# Designing an antibody against phosphoribosylpyrophosphate synthetase

How can an antibody grip a surface that mixes charged side chains, nonpolar patches and exposed backbone? Each polar group it buries gives up water and needs a new partner. Here that surface belongs to Fulvivirga phosphoribosylpyrophosphate synthetase, possibly a single domain of it, and the binder is an antibody Fv.

Target sequence: MSKHDLHTVVEVLNTLKKEGFKDDFEFSNHSLKRVGQSKPYKVSEVEVVDEFRFEGETNPSDSSILYALKTEDGKKGTLIDSYGPQSNVELQNFIKEAS

Starting design: VH: QVQLVQSGAEVKKPGSSVKVSCKASGYDLSYRNLHWVRQAPGQGLEWIGYILASVGLTEYNQKFKDKATITADESTNTAYMELSSLRSEDTAVYYCARLTLKESYWGQGTLVTVSS VL: DIQMTQSPSTLSASVGDRVTITCSASSSVNWIHWYQQKPGKAPKLLIYTTDKLQSGVPARFSGSGSGTEFTLTISSLQPDDFATYYCHQRFYLPFTFGQGTKVEVK

Predicted structure:
Amino acid sequence: MSKHDLHTVVEVLNTLKKEGFKDDFEFSNHSLKRVGQSKPYKVSEVEVVDEFRFEGETNPSDSSILYALKTEDGKKGTLIDSYGPQSNVELQNFIKEAS
Amino acid sequence: QVQLVQSGAEVKKPGSSVKVSCKASGYDLSYRNLHWVRQAPGQGLEWIGYILASVGLTEYNQKFKDKATITADESTNTAYMELSSLRSEDTAVYYCARLTLKESYWGQGTLVTVSS
Amino acid sequence: DIQMTQSPSTLSASVGDRVTITCSASSSVNWIHWYQQKPGKAPKLLIYTTDKLQSGVPARFSGSGSGTEFTLTISSLQPDDFATYYCHQRFYLPFTFGQGTKVEVK
């Protein structure tokens, strides 16, 4: 990831935190979770509020997506995903179903 | 309710420029992507680019990178697109749009006509 | 760039007909959207993420597909459905539309 790409992603994250999207989400072990928590979220418990794309300046395959999420238990936060072939399919299916 | 209201139609001479405005209401464009799309007479839709105003992030279709400049004024919740070095091929209706996975809000369109 | 190719480009149909429009992507995308456009109007979202019906859209519209092949179906064409239809992908930059399918009166 180039220096400019990292700065832009951080700026968007900071803006979203000011708008109440304070939690960090991750998709790992086939489930959506808040970073540092073990509780998995079901697709029915998640709303995708918005998405933001960042194209890699030096390599288009370094592009990433940032999702703004809300959950039924009242959490708001972000999830960052890189464009990638195989590991993103489960996340992308989750995002499709949660939308 | 989300509304996007665009500036009026423009008639321009080749070689000049035009700046189309898109005033948003019902949401804060500061941290939401706003898209621009064009449609030449009798033709299909072409995506031009988007802006995320809070960080000045723009993404462009490479076809329009040297033609269009997308900006925003957060204090008036208004996006702009400037088209430079106008040619007759730039004649089109230009739309601003708010597009999410399941939501779609479009401005009414701005006809830009370029004629000698 | 992902090219979206619709078939047919123009379709003549009568009220009550089943209408099928296909959209072929030059490489795989996870989902697409379908838009309806009438002359002088902005596009209207019909189907989002391949197969989900937008609020206020009649149930006669449906979408299906995956990978590179996607379909919009109108089960029984109504007078309000004569329009141009576009498929659209926003998964990979640059975002792209199909060339459009005009559905017109037979």

All structures and outcomes here come from computed predictions, and none from experiment. Numbering runs sequentially along each chain. Antibody residues are marked heavy or light, and unmarked residues belong to the target.

## 1. Light R90N

Light R90, in CDR-L3, makes a backbone hydrogen bond to R53. What happens with a shorter, neutral side chain?

Result: The variant is predicted to bind more tightly and becomes the best design so far. The R53 bond persists and light L93 gains a backbone bond to Y83, while light D51 loses its salt bridge to K96. These mixed changes do not clearly explain the gain.

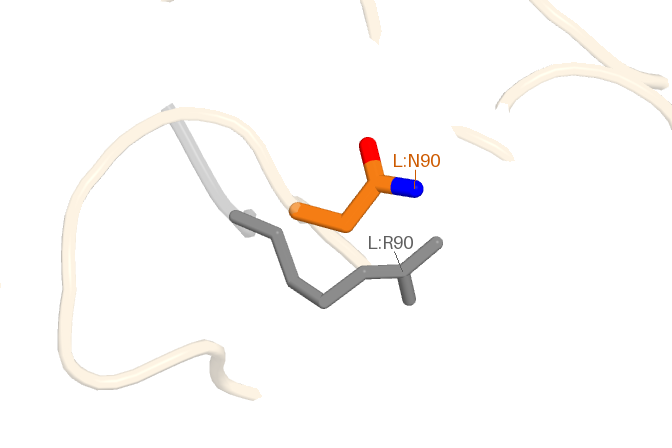
Light R90N, with no target residue near enough to draw; close-ups show the old side chain in gray, the new in orange and target residues in blue. Only one of the repeated predictions is pictured each time, with dashes for its possible hydrogen bonds; only those that persist from model to model count as bonds in the text.

## 2. Heavy N33R

Heavy N33, in CDR-H1, hydrogen-bonds to D50 and the E51 backbone and lies against F52. How does arginine compare?

Result: The mutation is expected to reduce affinity sharply. Arginine forms a salt bridge with D50 but also approaches R53, so repulsion and bulk may outweigh the new pairing.

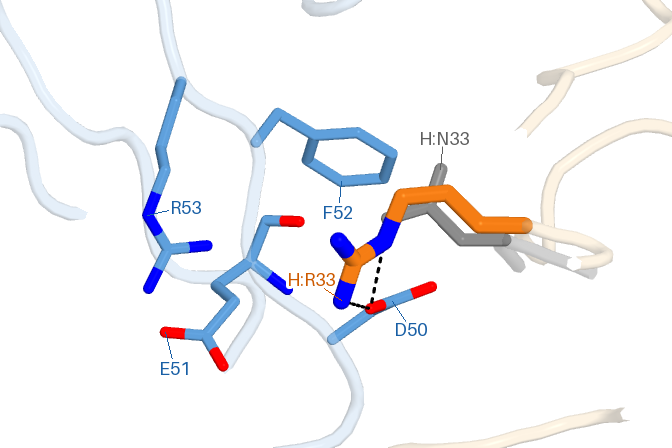
Heavy N33R with target D50, E51, F52 and R53.

## 3. Heavy Y31R + light D51S

Heavy Y31 rests on L16, E19 and F21, while light D51 has no steady contact. What does changing both do?

Result: Predicted binding is weaker. Heavy R31 and R32 both form salt bridges with E19, but the tyrosine's contacts with L16 and F21 disappear. Light S51 makes no lasting contact. Either mutation could be responsible.

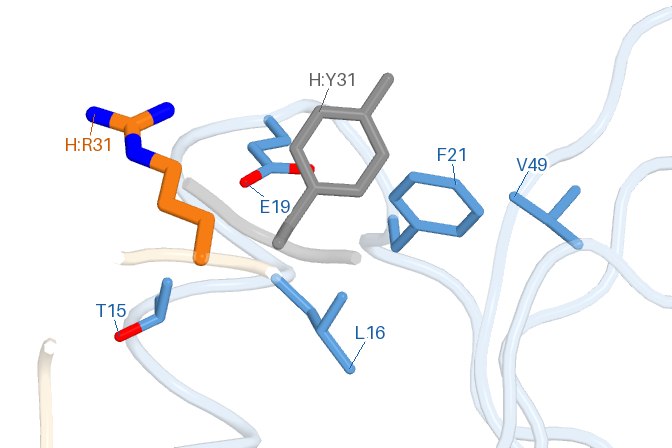
Heavy Y31R with target T15, L16, E19, F21 and V49.

## 4. Heavy Y31R + N33Q + S104A

Heavy Y31 covers L16, E19 and F21, heavy N33 engages D50 through F52, and heavy S104 in CDR-H3 has no steady partner. How does this combination fare?

Result: It is expected to enhance affinity, and all three mutations enter the best design so far. Heavy R31 lies on T15, heavy Q33 keeps the E51 bond and F52 contact, and heavy A104 stays free. Heavy R32 now pairs with both E19 and D50, which may account for the gain, though no single mutation can be credited.

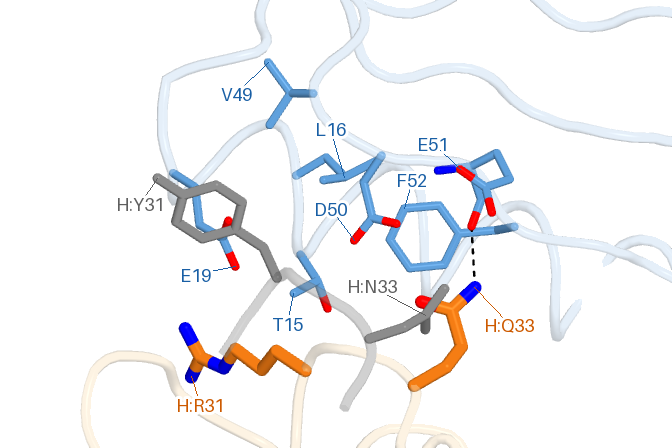
Heavy Y31R + N33Q with target T15, L16, E19, D50, E51 and F52.

## 5. Light F91N

Light F91 presses against I65, Y83 and Q92, and its backbone bonds to R53 and Y83. What follows from a small amide here?

Result: The complex is predicted to be strongly destabilized. Of those contacts, only the R53 bond survives. Asparagine probably cannot cover the largely nonpolar patch that the ring fills.

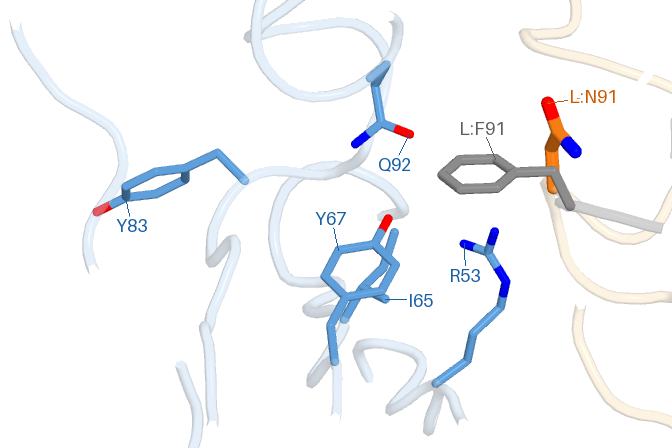
Light F91N with target R53, I65, Y67, Y83 and Q92.

## 6. Heavy L101F + light T50D + light F91S

Heavy L101, in CDR-H3, contacts E51 and Y67, light T50 grazes K96, and light F91 covers I65, Y83 and Q92. What is their combined effect?

Result: The variant is predicted to bind much more weakly, and its pose shifts. Heavy F101 meets V48, E51 and S99, and light D50 pairs with K96, but light S91 retains only the R53 bond. Given variant 5, the missing light-chain ring is a likely contributor.

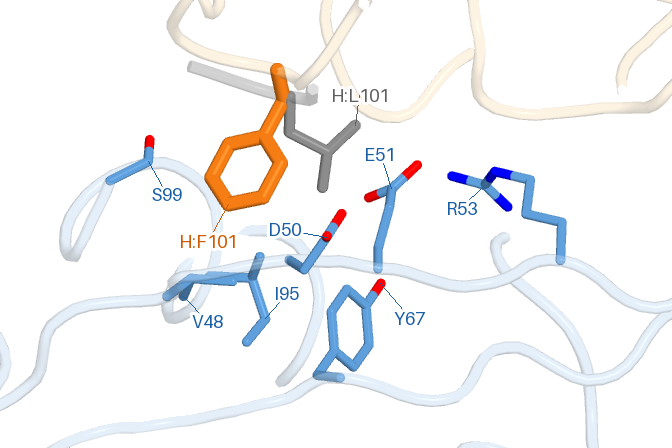
Heavy L101F with target V48, E51, R53, Y67, I95 and S99.

## 7. Heavy S30A

Heavy S30, in CDR-H1, has no steady target contact. Does its hydroxyl matter?

Result: The mutation is predicted to be tolerated, with no clear gain, and is not kept. Alanine likewise stays clear of the target.

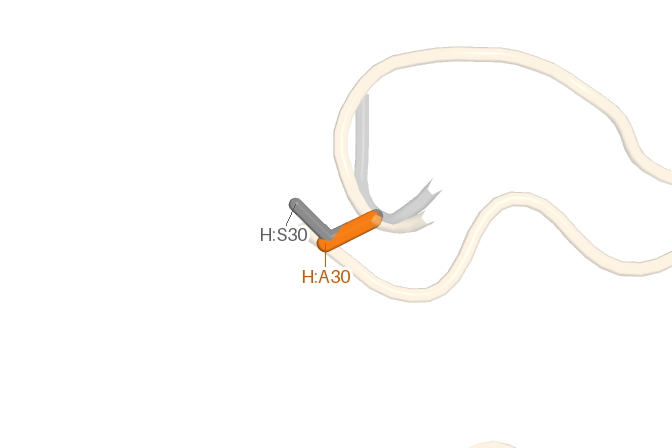
Heavy S30A, with no target residue close enough to show.

## 8. Heavy L99F + L101N

Heavy L99 brushes E51, and heavy L101 lies against E51 and Y67. What do a ring and an amide do in their places?

Result: Together they are predicted to be very damaging. Heavy F99 finds no steady partner. Heavy N101 bonds to S99 but leaves Y67, and heavy K102 loses its bonds to I95, K96 and A98. Lost nonpolar contact may contribute, although the mutations are not separated.

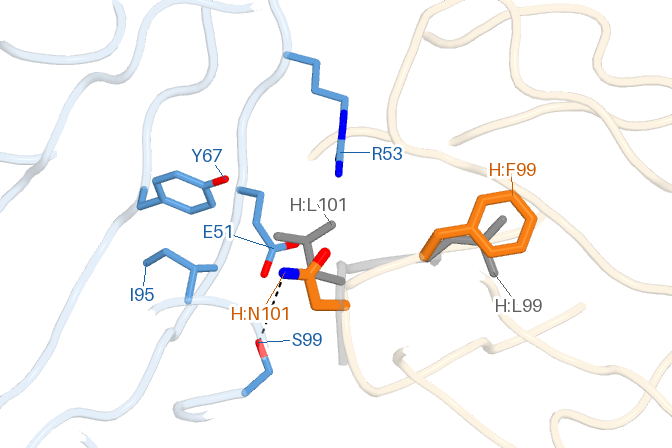
Heavy L99F + L101N with target E51, R53, Y67, I95 and S99.

## 9. Heavy Y50F

Heavy Y50, in CDR-H2, hydrogen-bonds to the R53 backbone. What happens without its hydroxyl?

Result: Affinity is expected to fall. Phenylalanine only skims R53, and heavy Q33 loses its E51 bond. The hydroxyl may help align the antibody along this strand, though its bond appears in only some models.

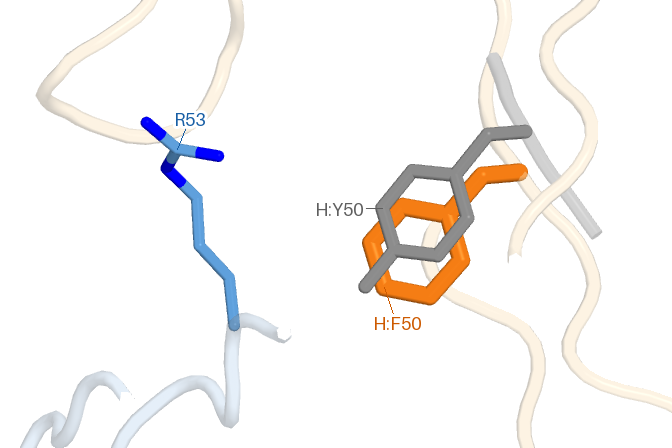
Heavy Y50F with target R53.

## 10. Heavy K102L

Heavy K102, in CDR-H3, hydrogen-bonds to the backbone of I95, K96 and A98. How does leucine fare there?

Result: A large loss of affinity is predicted. Leucine merely touches S99. Lysine's positive tip probably caps the carbonyls exposed at the end of the target's last helix, which a hydrocarbon cannot do.

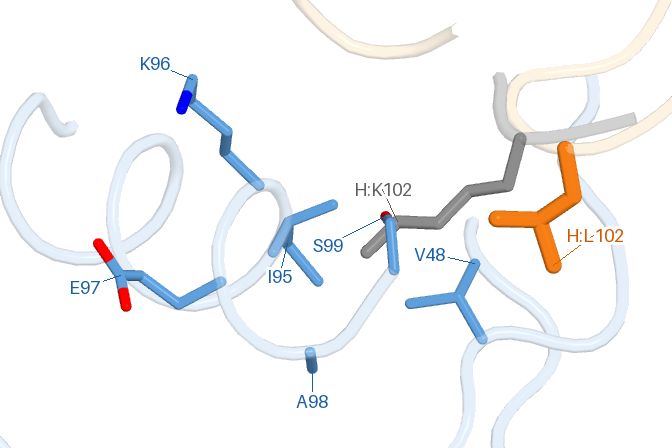
Heavy K102L with target V48 and I95 through S99.

## 11. Heavy E103S + light I32V

Neither heavy E103 in CDR-H3 nor light I32 in CDR-L1 steadily touches the target. What does shortening both do?

Result: The pair is predicted to be advantageous and joins the best design so far. Neither new residue makes steady contact, so the cause is unclear. Removing a negative charge beside heavy K102 might suit this acidic target.

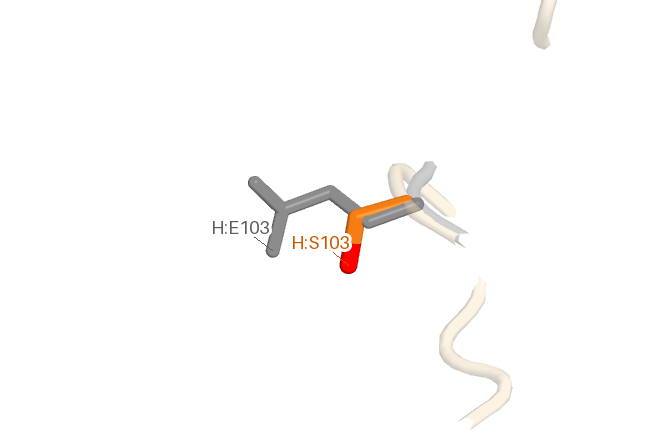
Heavy E103S, with no target residue within drawing range.

## 12. Heavy R32K + heavy K102N + light N30D

Heavy R32 pairs with E19 and D50, heavy K102 bonds to the helix end, and light N30 bonds to Q92. How do these polar replacements compare?

Result: Binding is predicted to be far weaker, and the model finds no reliable arrangement. Asparagine lacks the charge and reach of heavy K102, a plausible cause, but any of the three mutations may contribute.

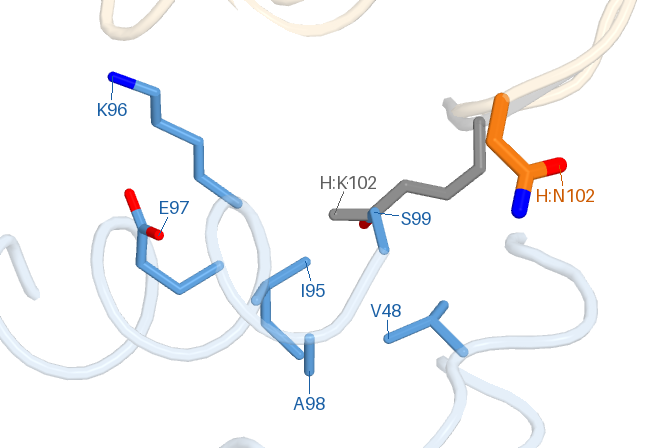
Heavy K102N with target V48 and I95 through S99.

## 13. Heavy R98L

Heavy R98, in CDR-H3, forms a salt bridge with D50. What if it becomes nonpolar?

Result: The mutation is predicted to destabilize the complex severely, leaving its geometry uncertain. Leucine cannot balance the charge of D50, which suggests this salt bridge is an anchor.

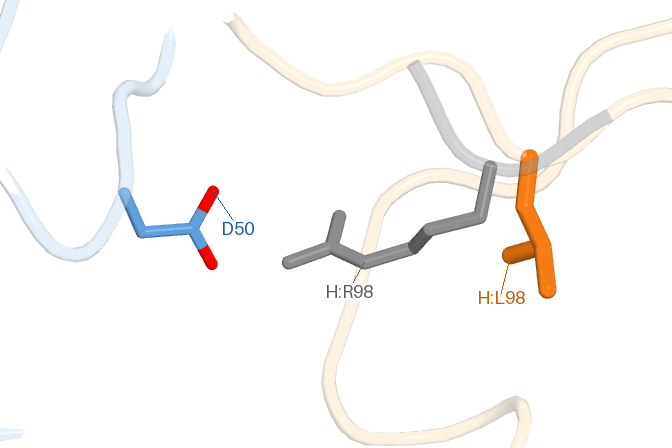
Heavy R98L with target D50.

## 14. Heavy L101F

Heavy L101 makes a backbone bond to E51 and rests on E51 and Y67. What does phenylalanine do on its own?

Result: Predicted affinity is essentially unchanged, so leucine stays. The ring keeps those contacts and adds R53 and I65. The site seems to accept a larger hydrophobe, which points to the light-chain mutations as the trouble in variant 6.

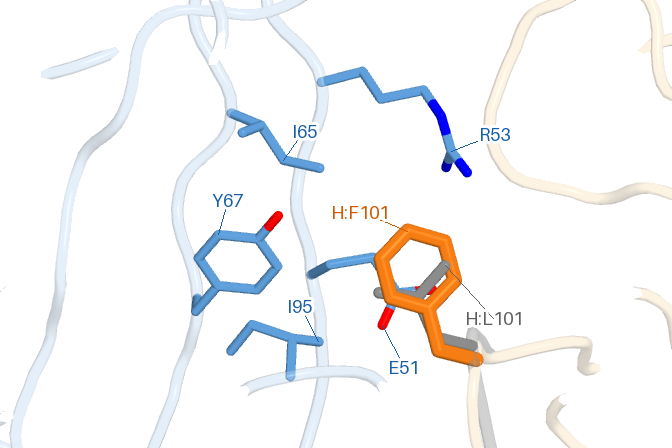
Heavy L101F with target E51, R53, I65, Y67 and I95.

## 15. Heavy L101Q

The same leucine sits against E51 and Y67. How does a polar side chain of similar size compare?

Result: Glutamine is expected to reduce affinity greatly, and no dependable pose emerges. Since leucine and phenylalanine both fit, nonpolar character probably matters more here than exact size.

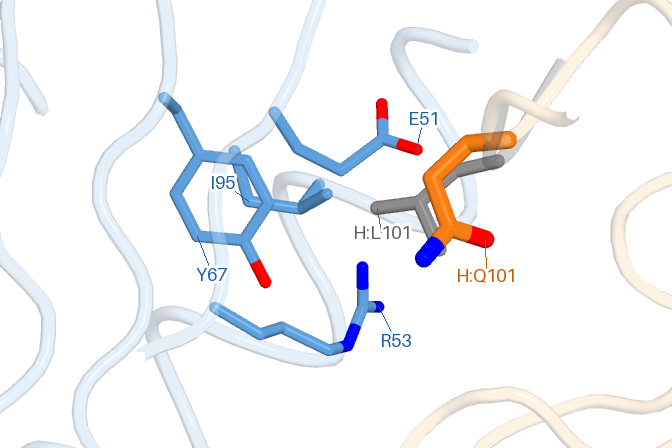
Heavy L101Q with target E51, R53, Y67 and I95.

## 16. Heavy Q33D + light L93I

Heavy Q33 bonds to the E51 backbone and touches F52. Light L93 contacts R53 and E55 and makes a backbone bond to Y83. What follows from changing both?

Result: The variant is predicted to bind far more weakly. Heavy D33 loses both contacts and sits near the like charge of D50. Light I93 keeps its packing but drops the Y83 bond. Repulsion is a plausible cause, though it is not isolated.

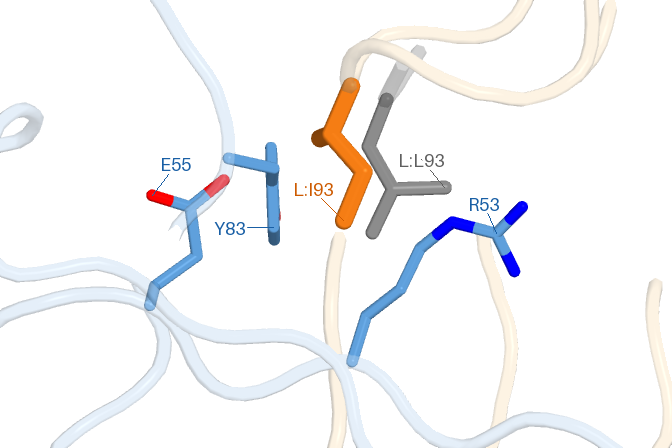
Light L93I with target R53, E55 and Y83.

## 17. Heavy E59N + L101S

Heavy E59, in CDR-H2, lies against E55, and heavy L101 against E51 and Y67. What do two smaller polar residues do?

Result: They are predicted to be highly damaging. Heavy N59 only grazes R53 and E55, while heavy S101 keeps the backbone bond but loses its packing. This fits the other polar replacements at heavy 101, although heavy E59N may share the blame.

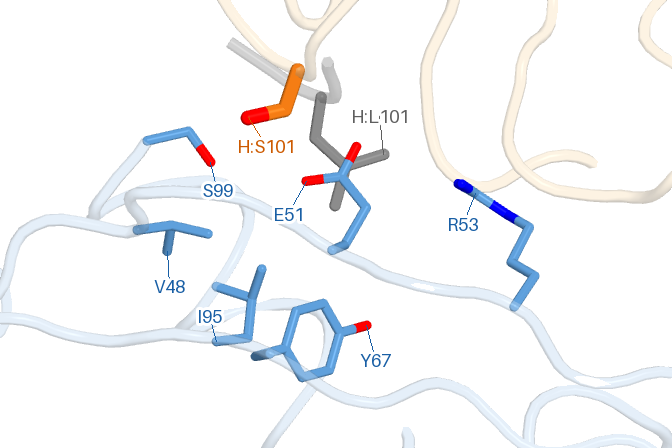
Heavy L101S with target V48, E51, R53, Y67, I95 and S99.

## The final design

Variant 11 is the best overall, carrying heavy Y31R + N33Q + E103S + S104A and light I32V + R90N. It is predicted to bind far more tightly than the starting design, with a confidently modelled interface.

Final design: VH: QVQLVQSGAEVKKPGSSVKVSCKASGYDLSRRQLHWVRQAPGQGLEWIGYILASVGLTEYNQKFKDKATITADESTNTAYMELSSLRSEDTAVYYCARLTLKSAYWGQGTLVTVSS VL: DIQMTQSPSTLSASVGDRVTITCSASSSVNWVHWYQQKPGKAPKLLIYTTDKLQSGVPARFSGSGSGTEFTLTISSLQPDDFATYYCHQNFYLPFTFGQGTKVEVK

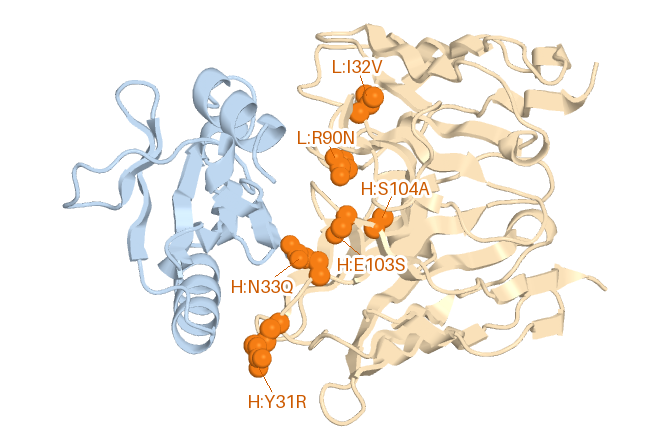
The final complex, with the target in pale blue, the antibody in pale orange and side chains that differ from the start as orange spheres.

## What this target wants

The predictions favor well-placed positive charges: heavy R98 against D50, and heavy K102 at the backbone of I95, K96 and A98. Heavy R31 and R32 add salt bridges to E19, and heavy R32 also reaches D50, though neither is tested alone.

They also favor nonpolar cover, with light F91 over I65 and Y83, and leucine or phenylalanine at heavy 101 beside Y67. Along the strand from E51 to R53, they prefer neutral hydrogen-bonding groups: an amide at heavy 33 and tyrosine at heavy 50.

The changes they disfavor are polar residues at heavy 101 or light 91, loss of the charges at heavy 98 or 102, and either charge at heavy 33, which lies near both D50 and R53. A new salt bridge alone does not ensure tighter predicted binding.